# Side-chain requirements at a nanobody interface with PqqD

The target is coenzyme PQQ synthesis protein D (PqqD) from Intrasporangiaceae.

Target sequence: MTVYRIPKGVAFVVPDGEPDPPGVVFLMHVPDGLPQVLQNSAAWIWLSAVEGEPDVADAVAHLVGRAKHEVAADVEVFLADLVGRGLLEEEPSVP

Starting nanobody, numbered sequentially rather than by an antibody scheme: QVQLQESGGGLVQPGGSLRLSCAASGTVRLRFNNGWYRQAPGKERELVASINILGKIKYAESVEGRFTISRDNVKNTLYLQMNSLKPEDTAMYYCRDLRTGSWGQGTQVTVSS

Co-folded model of the target and the binder:
Amino acid sequence: MTVYRIPKGVAFVVPDGEPDPPGVVFLMHVPDGLPQVLQNSAAWIWLSAVEGEPDVADAVAHLVGRAKHEVAADVEVFLADLVGRGLLEEEPSVP
Amino acid sequence: QVQLQESGGGLVQPGGSLRLSCAASGTVRLRFNNGWYRQAPGKERELVASINILGKIKYAESVEGRFTISRDNVKNTLYLQMNSLKPEDTAMYYCRDLRTGSWGQGTQVTVSS
């Protein structure tokens, strides 16, 4: 089980007026980074990870109304992309 | 100034129902990780129900099936519908916003014949 967290120096904002759950998250490396936008499933992937969901792919599958196997590969690829961009930080489970 | 204000508590007979409300004001928005907690006399405050930013809900085992948490981000209000109330549900009920760490002042629920 991989645990994720918000990296030090990353801020996020959910705009007023967004539904529940929100469909948009703005992220940036403070203080000088450019704002980046995550929308729809991308927002839900990041939010599920930082909320500490034990199985991010399963949580996202429920949000999009699909079976886990239909989304797992894309979720894993996107999580890796977020880590590589410094927008998400991975903590491995106990060694 | 952050303010959370609970209402809807009262005295009710066993088997009865109450609906608690928590109104948030100022800059607090009840769309993040929010929850209802309760504290009976002589006991520690315990989580009753929570709802996270994604809308995922958790209930304490003792209330599952009887209580329903919800929120209305237009009215900026968190709710707890309490059905089939039991004497052991007697407690002071508190609203919390985890993002700000804010608590309300509480509303008393008393279940007694």
């Amino acid at each position: 089980m991989t645990v994720y967290r918000i990296p030090k120096g990353v801020a996020f904002v959910v705009p007023d007026g967004e539904p529940d759950p929100p469909g948009v998250v703005f992220l940036m490396h403070v203080p000088d980074g450019l704002p980046q936008v995550l929308q729809n499933s991308a927002a839900w992937i990041w939010l599920s990870a930082v909320e500490g969901e034990p199985d991010v792919a399963d949580a996202v599958a429920h949000l999009v109304g699909r079976a886990k196997h239909e989304v797992a590969a894309d979720v894993e690829v996107f999580l890796a992309d977020l880590v590589g961009r410094g927008l998400l930080e991975e903590e491995p489970s106990v060694p | 100034q952050v303010q959370l204000q609970e209402s809807g508590g009262g005295l009710v007979q066993p088997g009865g129902s109450l609906r608690l409300s928590c109104a948030a004001s100022g800059t607090v928005r009840l769309r993040f990780n929010n929850g209802w907690y309760r504290q009976a006399p002589g006991k520690e405050r315990e989580l009753v129900a929570s709802i996270n930013i994604l809308g995922k809900i958790k209930y304490a085992e003792s209330v599952e099936g009887r209580f329903t948490i919800s929120r209305d981000n237009v009215k900026n209000t968190l709710y707890l519908q309490m059905n089939s109330l039991k004497p052991e549900d007697t407690a002071m009920y508190y609203c919390r916003d985890l993002r700000t760490g804010s608590w309300g002042q509480g509303t008393q629920v008393t279940v007694s014949s």

Every structure and every verdict on binding here is computed rather than measured.

## CDR2 and the target helix

I53→Y: predicted binding deteriorates relative to the starting nanobody, which serves as the reference until a design improves on it. The binder's I53, in CDR2, rests against L47 and E51 of a target helix. With tyrosine there, the complex cannot be modelled reliably, so no new contacts can be read. The aromatic ring may be too bulky for the site.

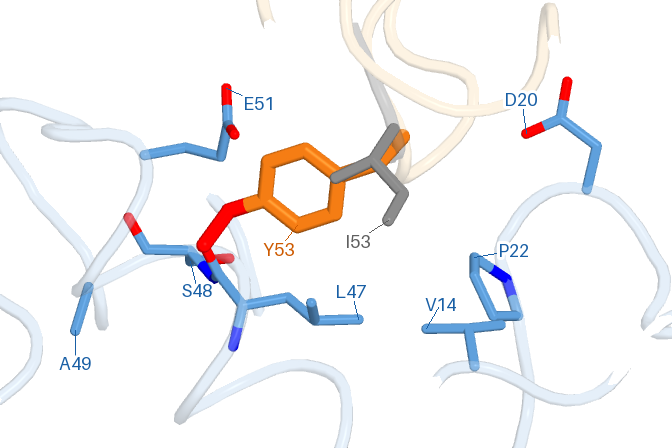
Binder mutation I53→Y, with the old side chain in gray, the new one in orange and target residues, including P22, L47 and E51, in blue. Only one of the repeated predictions is pictured each time, with dashes for its possible hydrogen bonds; the text goes by what most predictions agree on, which may be fewer bonds.

## CDR1 between strand and helix

If the binder takes on R29→K, its engagement with the target will likely be preserved. Arginine and lysine at this CDR1 position both only graze the target's D16. Exchanging one positive side chain for another at so marginal a contact appears to matter little, and the reference keeps R29.

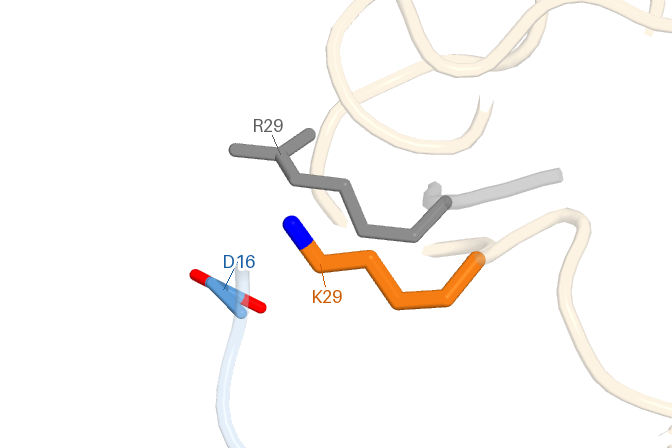
Binder mutation R29→K beside target D16.

For N33→R, the model expects binding to rise sharply. The binder's asparagine, also in CDR1, scarcely reaches target E51. Arginine lies against that glutamate, forms a salt bridge with it and hydrogen-bonds to the backbone of target V50, so its length and charge plausibly explain the gain. Elsewhere, the backbone of binder I53 gains a hydrogen bond to E51, and binder N73 meets target G17 and bonds to D20, while binder R31 loses its bond to the target's E18 backbone. This design becomes the reference.

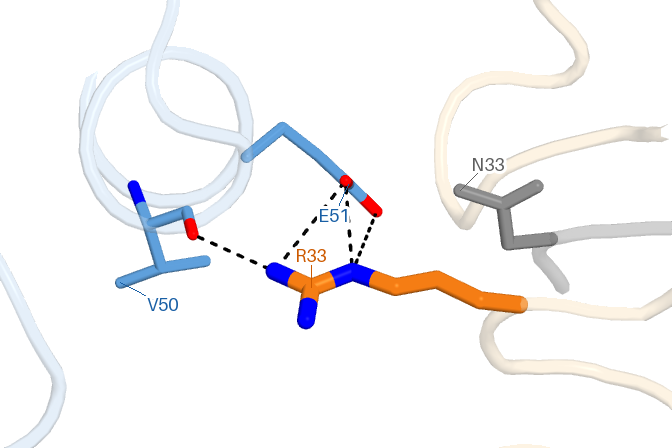
Binder mutation N33→R with target V50 and E51.

If the binder is given F32→Y, it will likely bind the target far better. Phenylalanine at this CDR1 position touches only F12, on a target strand. Tyrosine keeps that contact, adds packing against target V14 and hydrogen-bonds to its backbone, which suggests that the hydroxyl anchors an already well-placed ring. Binder R31 trades target D20 and P22 for E18, binder I53 picks up P22, and binder N73 leaves target G17. Y32 joins R33 in the reference.

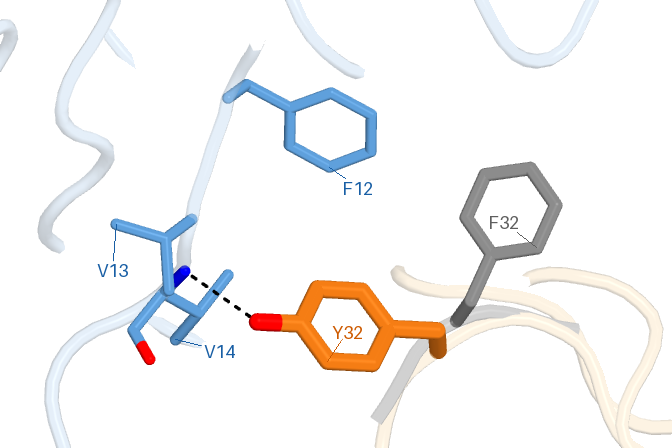
Binder mutation F32→Y with target F12, V13 and V14.

## The hydrophobic contacts of CDR2 and CDR1

As a result of I53→F, much predicted affinity toward the target is lost. In the reference, binder I53 sits among target F12, P22, L47 and E51. Phenylalanine gives up P22, reaches target V14 and W46, and keeps the other contacts, including the backbone hydrogen bond to E51; binder L54 also meets target E53. These contacts do not account for so large a loss, though the results with tyrosine and phenylalanine both suggest that a ring fits poorly here.

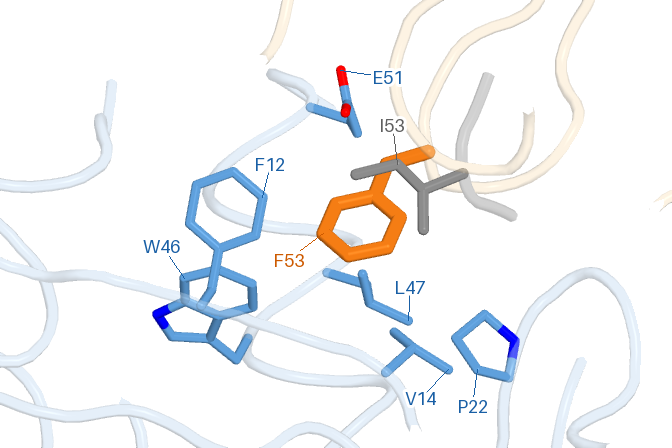
Binder mutation I53→F among target F12, V14, P22, W46, L47 and E51.

With L54→T, this binder is predicted to grip the target far worse. Its L54, in CDR2, lies on L47 and S48 of the target helix, whereas the threonine design yields no dependable placement. Threonine is shorter, more polar and branched close to the backbone, and may be unable to cover the same surface.

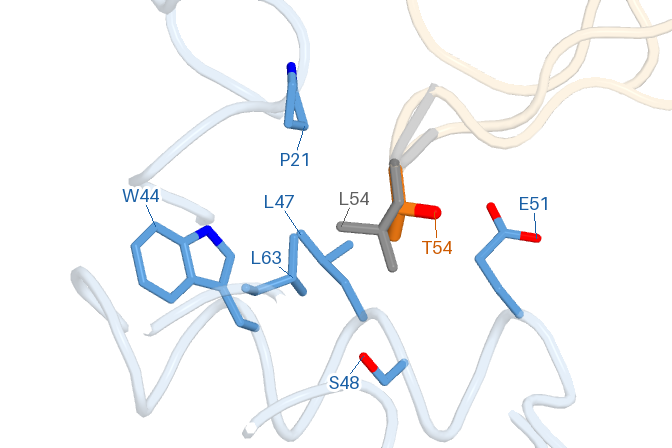
Binder mutation L54→T, laid onto the reference pose, near target W44, L47 and S48.

L54→F: modelled binding deteriorates greatly against the reference. Phenylalanine retains target L47, loses S48 and extends to P21, W44 and L63. Meanwhile, binder R31 exchanges packing on target E18 for contact with P22 and a salt bridge to D20. Touching more of the target is evidently not enough, and the site seems to depend on leucine's shape as well as its hydrophobicity.

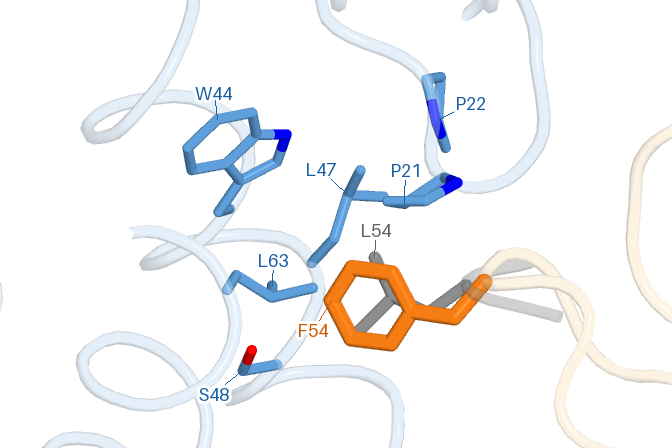
Binder mutation L54→F with target P21, W44, L47, S48 and L63.

If the binder takes on Y32→W, its engagement with the target will likely be severely impaired. Tryptophan still contacts target F12 but loses both the packing and the backbone hydrogen bond at V14. Binder I53 also leaves target P22, binder R31 shifts its packing from target E18 to P22, and binder R31 and N73 both engage target D20. Phenylalanine and tryptophan each miss V14 and each fare far worse than tyrosine, which supports a specific role for the hydroxyl.

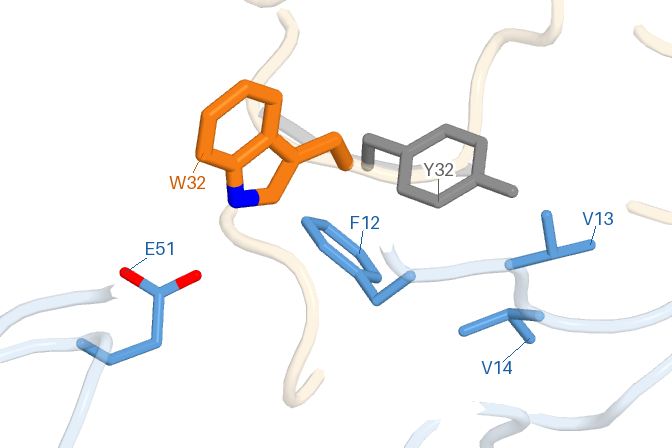
Binder mutation Y32→W with target F12, V13, V14 and E51.

## The binder's arginines and the helix surface

For R33→P + R99→K, the model expects binding to fall. Proline only brushes target E51, with neither the salt bridge nor the bond to the V50 backbone. In CDR3, binder R99 hydrogen-bonds to the backbone of target F12, whereas lysine finds no lasting partner. Binder Y32 and I53 lose some packing as well, although binder R29 and R31 gain contacts on the target loop. Both mutations remove polar contacts, and their costs cannot be separated.

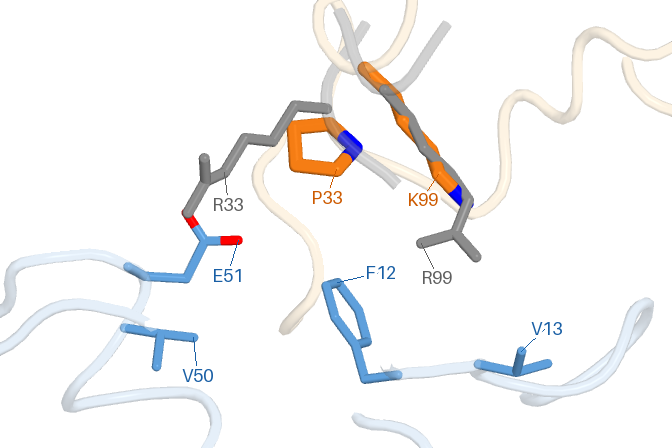
Binder mutations R33→P + R99→K with target F12, V13, V50 and E51.

If the binder is given L54→V, it will likely bind the target far worse. Valine keeps target L47 and touches P21, but loses leucine's contact with S48, just as phenylalanine does. Because valine resembles threonine in shape yet is nonpolar, polarity alone is unlikely to explain the threonine result. Leucine's length and branching appear to matter.

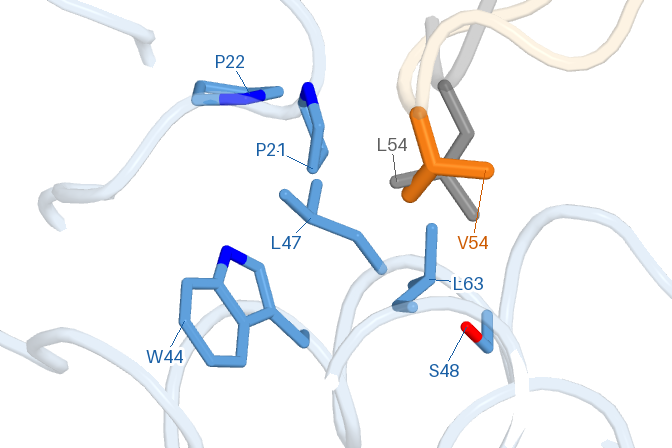
Binder mutation L54→V near target P21, L47 and S48.

As a result of R31→H + L54→R, a great deal of computed affinity is lost. In the reference, binder R31 lies along target V14 and E18 and hydrogen-bonds to the backbone of E18 and P19, while binder L54 covers target L47 and S48. The new design has no trustworthy bound arrangement. A charge on leucine's hydrophobic footing is a plausible cause, but the shorter histidine may contribute too.

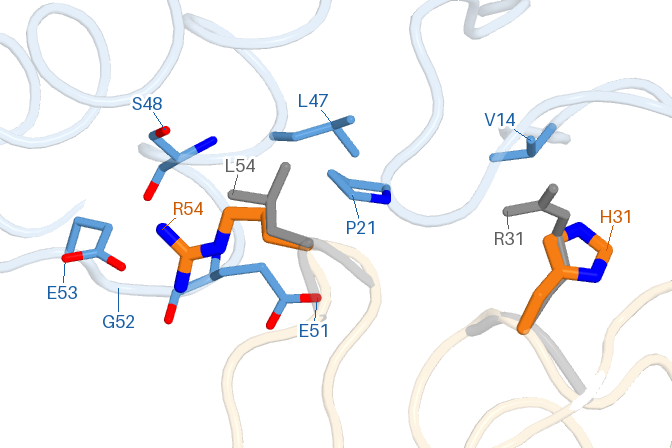
Binder mutations R31→H + L54→R, laid onto the reference pose, near target V14, L47, S48 and E51.

With R33→S, this binder is expected to grip the target worse. Serine hydrogen-bonds to target E51 but replaces neither arginine's salt bridge and packing there nor its bond to the V50 backbone. Binder R31 also loses target E18 and picks up P22, which binder I53 releases. A small polar side chain seems to do only part of arginine's work.

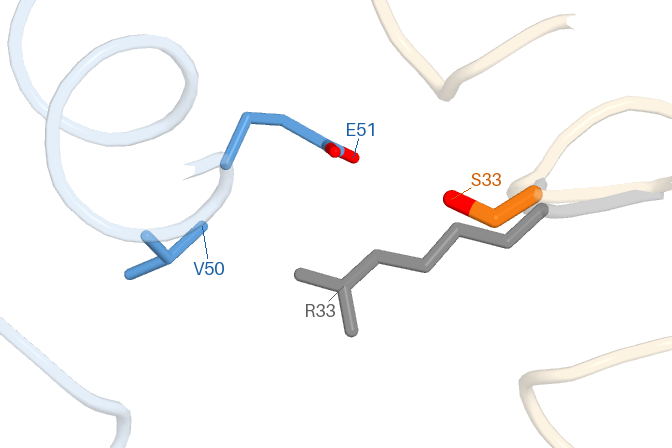
Binder mutation R33→S with target V50 and E51.

R31→T: predicted binding weakens compared with the reference. Threonine makes no persistent contact with the target, so the packing on target V14 and E18 disappears along with the bonds to the E18 and P19 backbone. It is probably too short to span the gap between CDR1 and this acidic target loop.

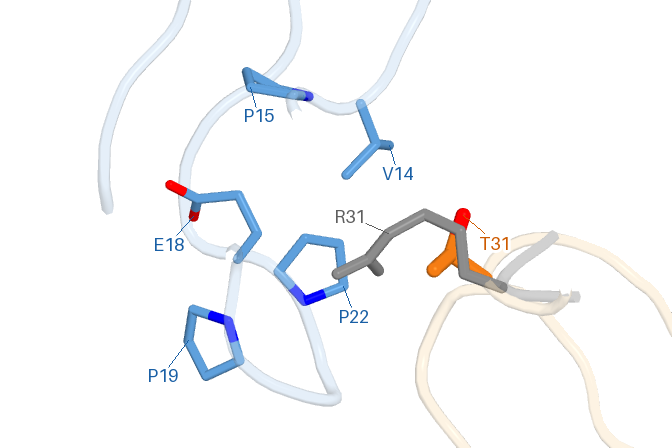
Binder mutation R31→T beside target V14, E18 and P19.

If the binder takes on R33→A, its engagement with the target will likely be greatly impaired. Alanine holds neither target V50 nor E51 and gains nothing in their place. The loss is larger than with serine, consistent with even a neutral hydrogen bond to E51 having some value.

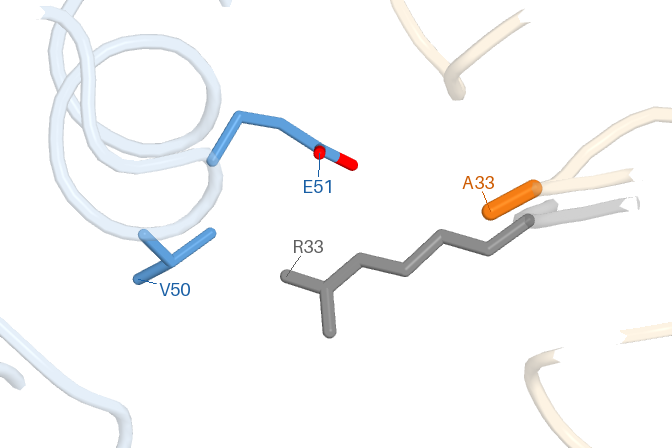
Binder mutation R33→A with target V50 and E51.

## CDR1 and CDR2 across the helix and acidic loop

For R33→K + I53→V, the model expects binding to hold. Lysine only skims target E51 and lacks arginine's bond to V50, while valine keeps its packing on target L47 and E51 but loses F12, P22 and the backbone hydrogen bond. Binder R31 moves its packing from target E18 to P22 and forms a salt bridge with D20, to which binder N73 also bonds. These gains may compensate, but the contacts do not clearly explain the even result. Neither mutation is carried forward.

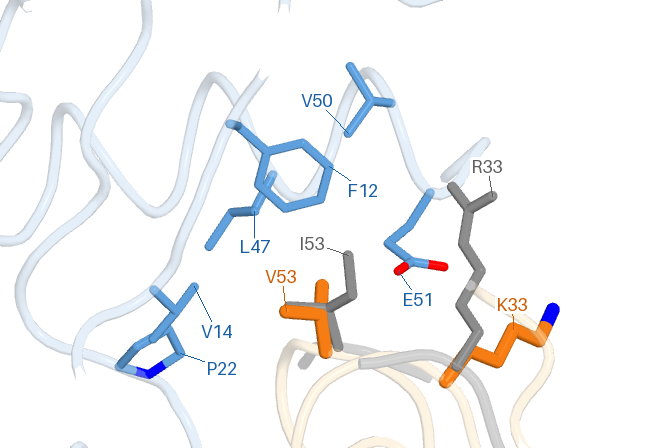
Binder mutations R33→K + I53→V with target F12, P22, L47, V50 and E51.

If the binder is given R31→K + G55→A, it will likely bind the target better. Where arginine bonds to the backbone of target E18 and P19, lysine bonds to that of V14, still packs against V14 and forms a salt bridge with D16. In CDR2, glycine has no stable contact, whereas alanine's methyl group meets target P21. Binder R71 also gains packing on target D20. The new charge pair, the added methyl or both may be responsible, and the two mutations enter the reference together.

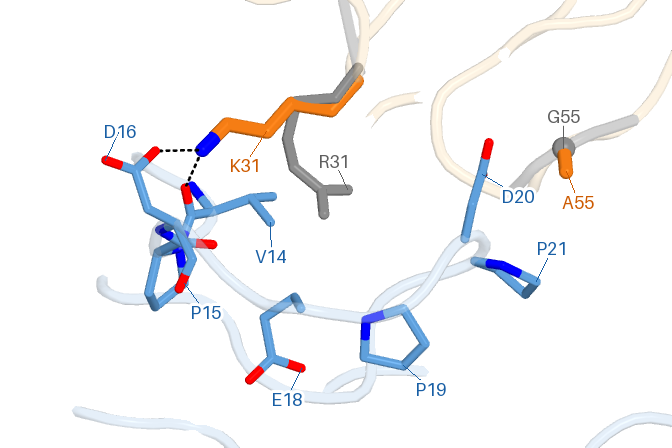
Binder mutations R31→K + G55→A along target V14, D16, E18, P19 and P21.

As a result of R33→K, affinity toward the target is predicted to be lost. Lysine again makes only glancing contact with target E51, without the salt bridge or the V50 backbone bond, although binder I53 gains contact with target V14. Tested alone, the mutation suggests that positive charge is insufficient: arginine's longer reach and broad guanidinium group seem needed to engage both partners. R33 stays.

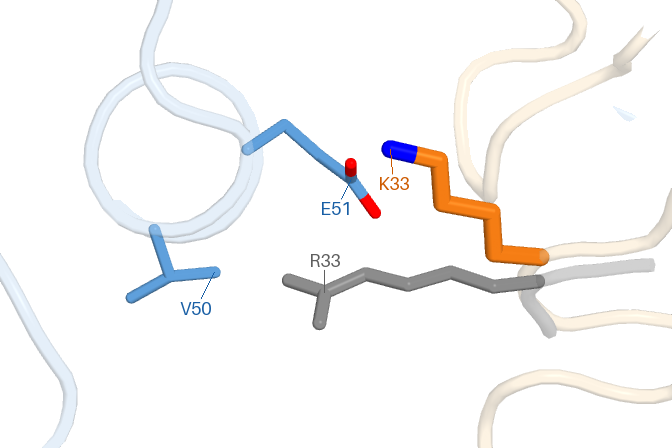
Binder mutation R33→K with target V50 and E51.

With I53→Y + A55→H, this binder is modelled to grip the target far worse. In the reference, binder I53 nestles among target F12, P22, L47 and E51, and binder A55 touches target P21. The new design cannot be placed with confidence. Crowding would agree with the earlier aromatic mutations at position 53, but the effect of histidine is not isolated.

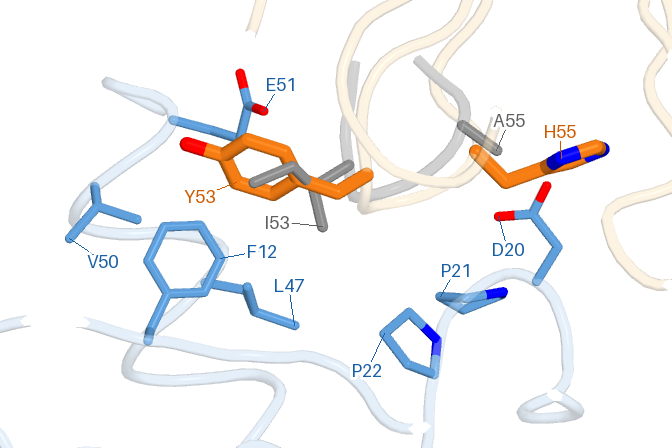
Binder mutations I53→Y + A55→H near target F12, P21, P22, L47 and E51.

## The interface as a whole

The best design carries R31→K + F32→Y + N33→R + G55→A. Its interface is modelled with confidence, and it is predicted to bind far better than the starting nanobody.

Final sequence: QVQLQESGGGLVQPGGSLRLSCAASGTVRLKYRNGWYRQAPGKERELVASINILAKIKYAESVEGRFTISRDNVKNTLYLQMNSLKPEDTAMYYCRDLRTGSWGQGTQVTVSS

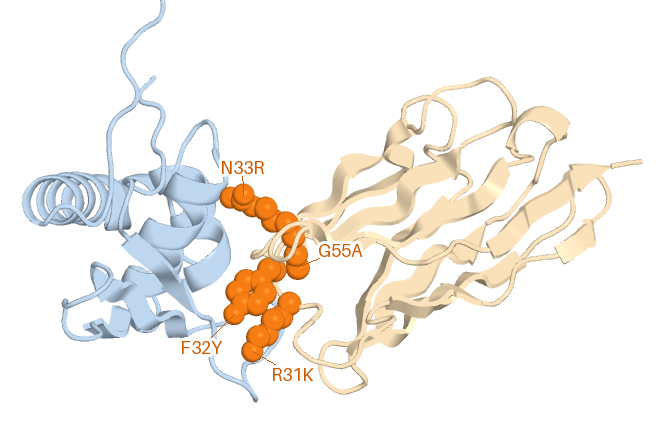
The final complex, with the target in pale blue, the binder in pale orange and the side chains that differ from the start as orange spheres.

The predictions favor a CDR1 that bridges the target's strand and helix. Binder position 32 does best with tyrosine, which packs against target F12 and V14 and bonds to the V14 backbone. Position 33 does best with arginine, which engages target E51 and the V50 backbone. Position 31 suits a long, positive side chain that reaches the target's acidic loop, although lysine's advantage there is seen only together with alanine at 55.

In CDR2, the predictions favor aliphatic side chains of matched size: isoleucine at 53 among target F12, P22, L47 and E51, leucine at 54 on target L47 and S48, and alanine at 55 against target P21. Around this core, binder K56 and R71 form salt bridges with target E53 and D20, respectively, and binder N73 and R99 bond to the target backbone, though none of these is tested alone.

The changes to avoid, by the same predictions, are aromatic rings at binder position 53, smaller or bulkier replacements for L54, rings without the hydroxyl at 32, and short side chains at 31 or 33. Reaching more target residues does not by itself improve predicted binding; this surface appears to reward close hydrophobic fit flanked by well-placed hydrogen bonds and positive charges.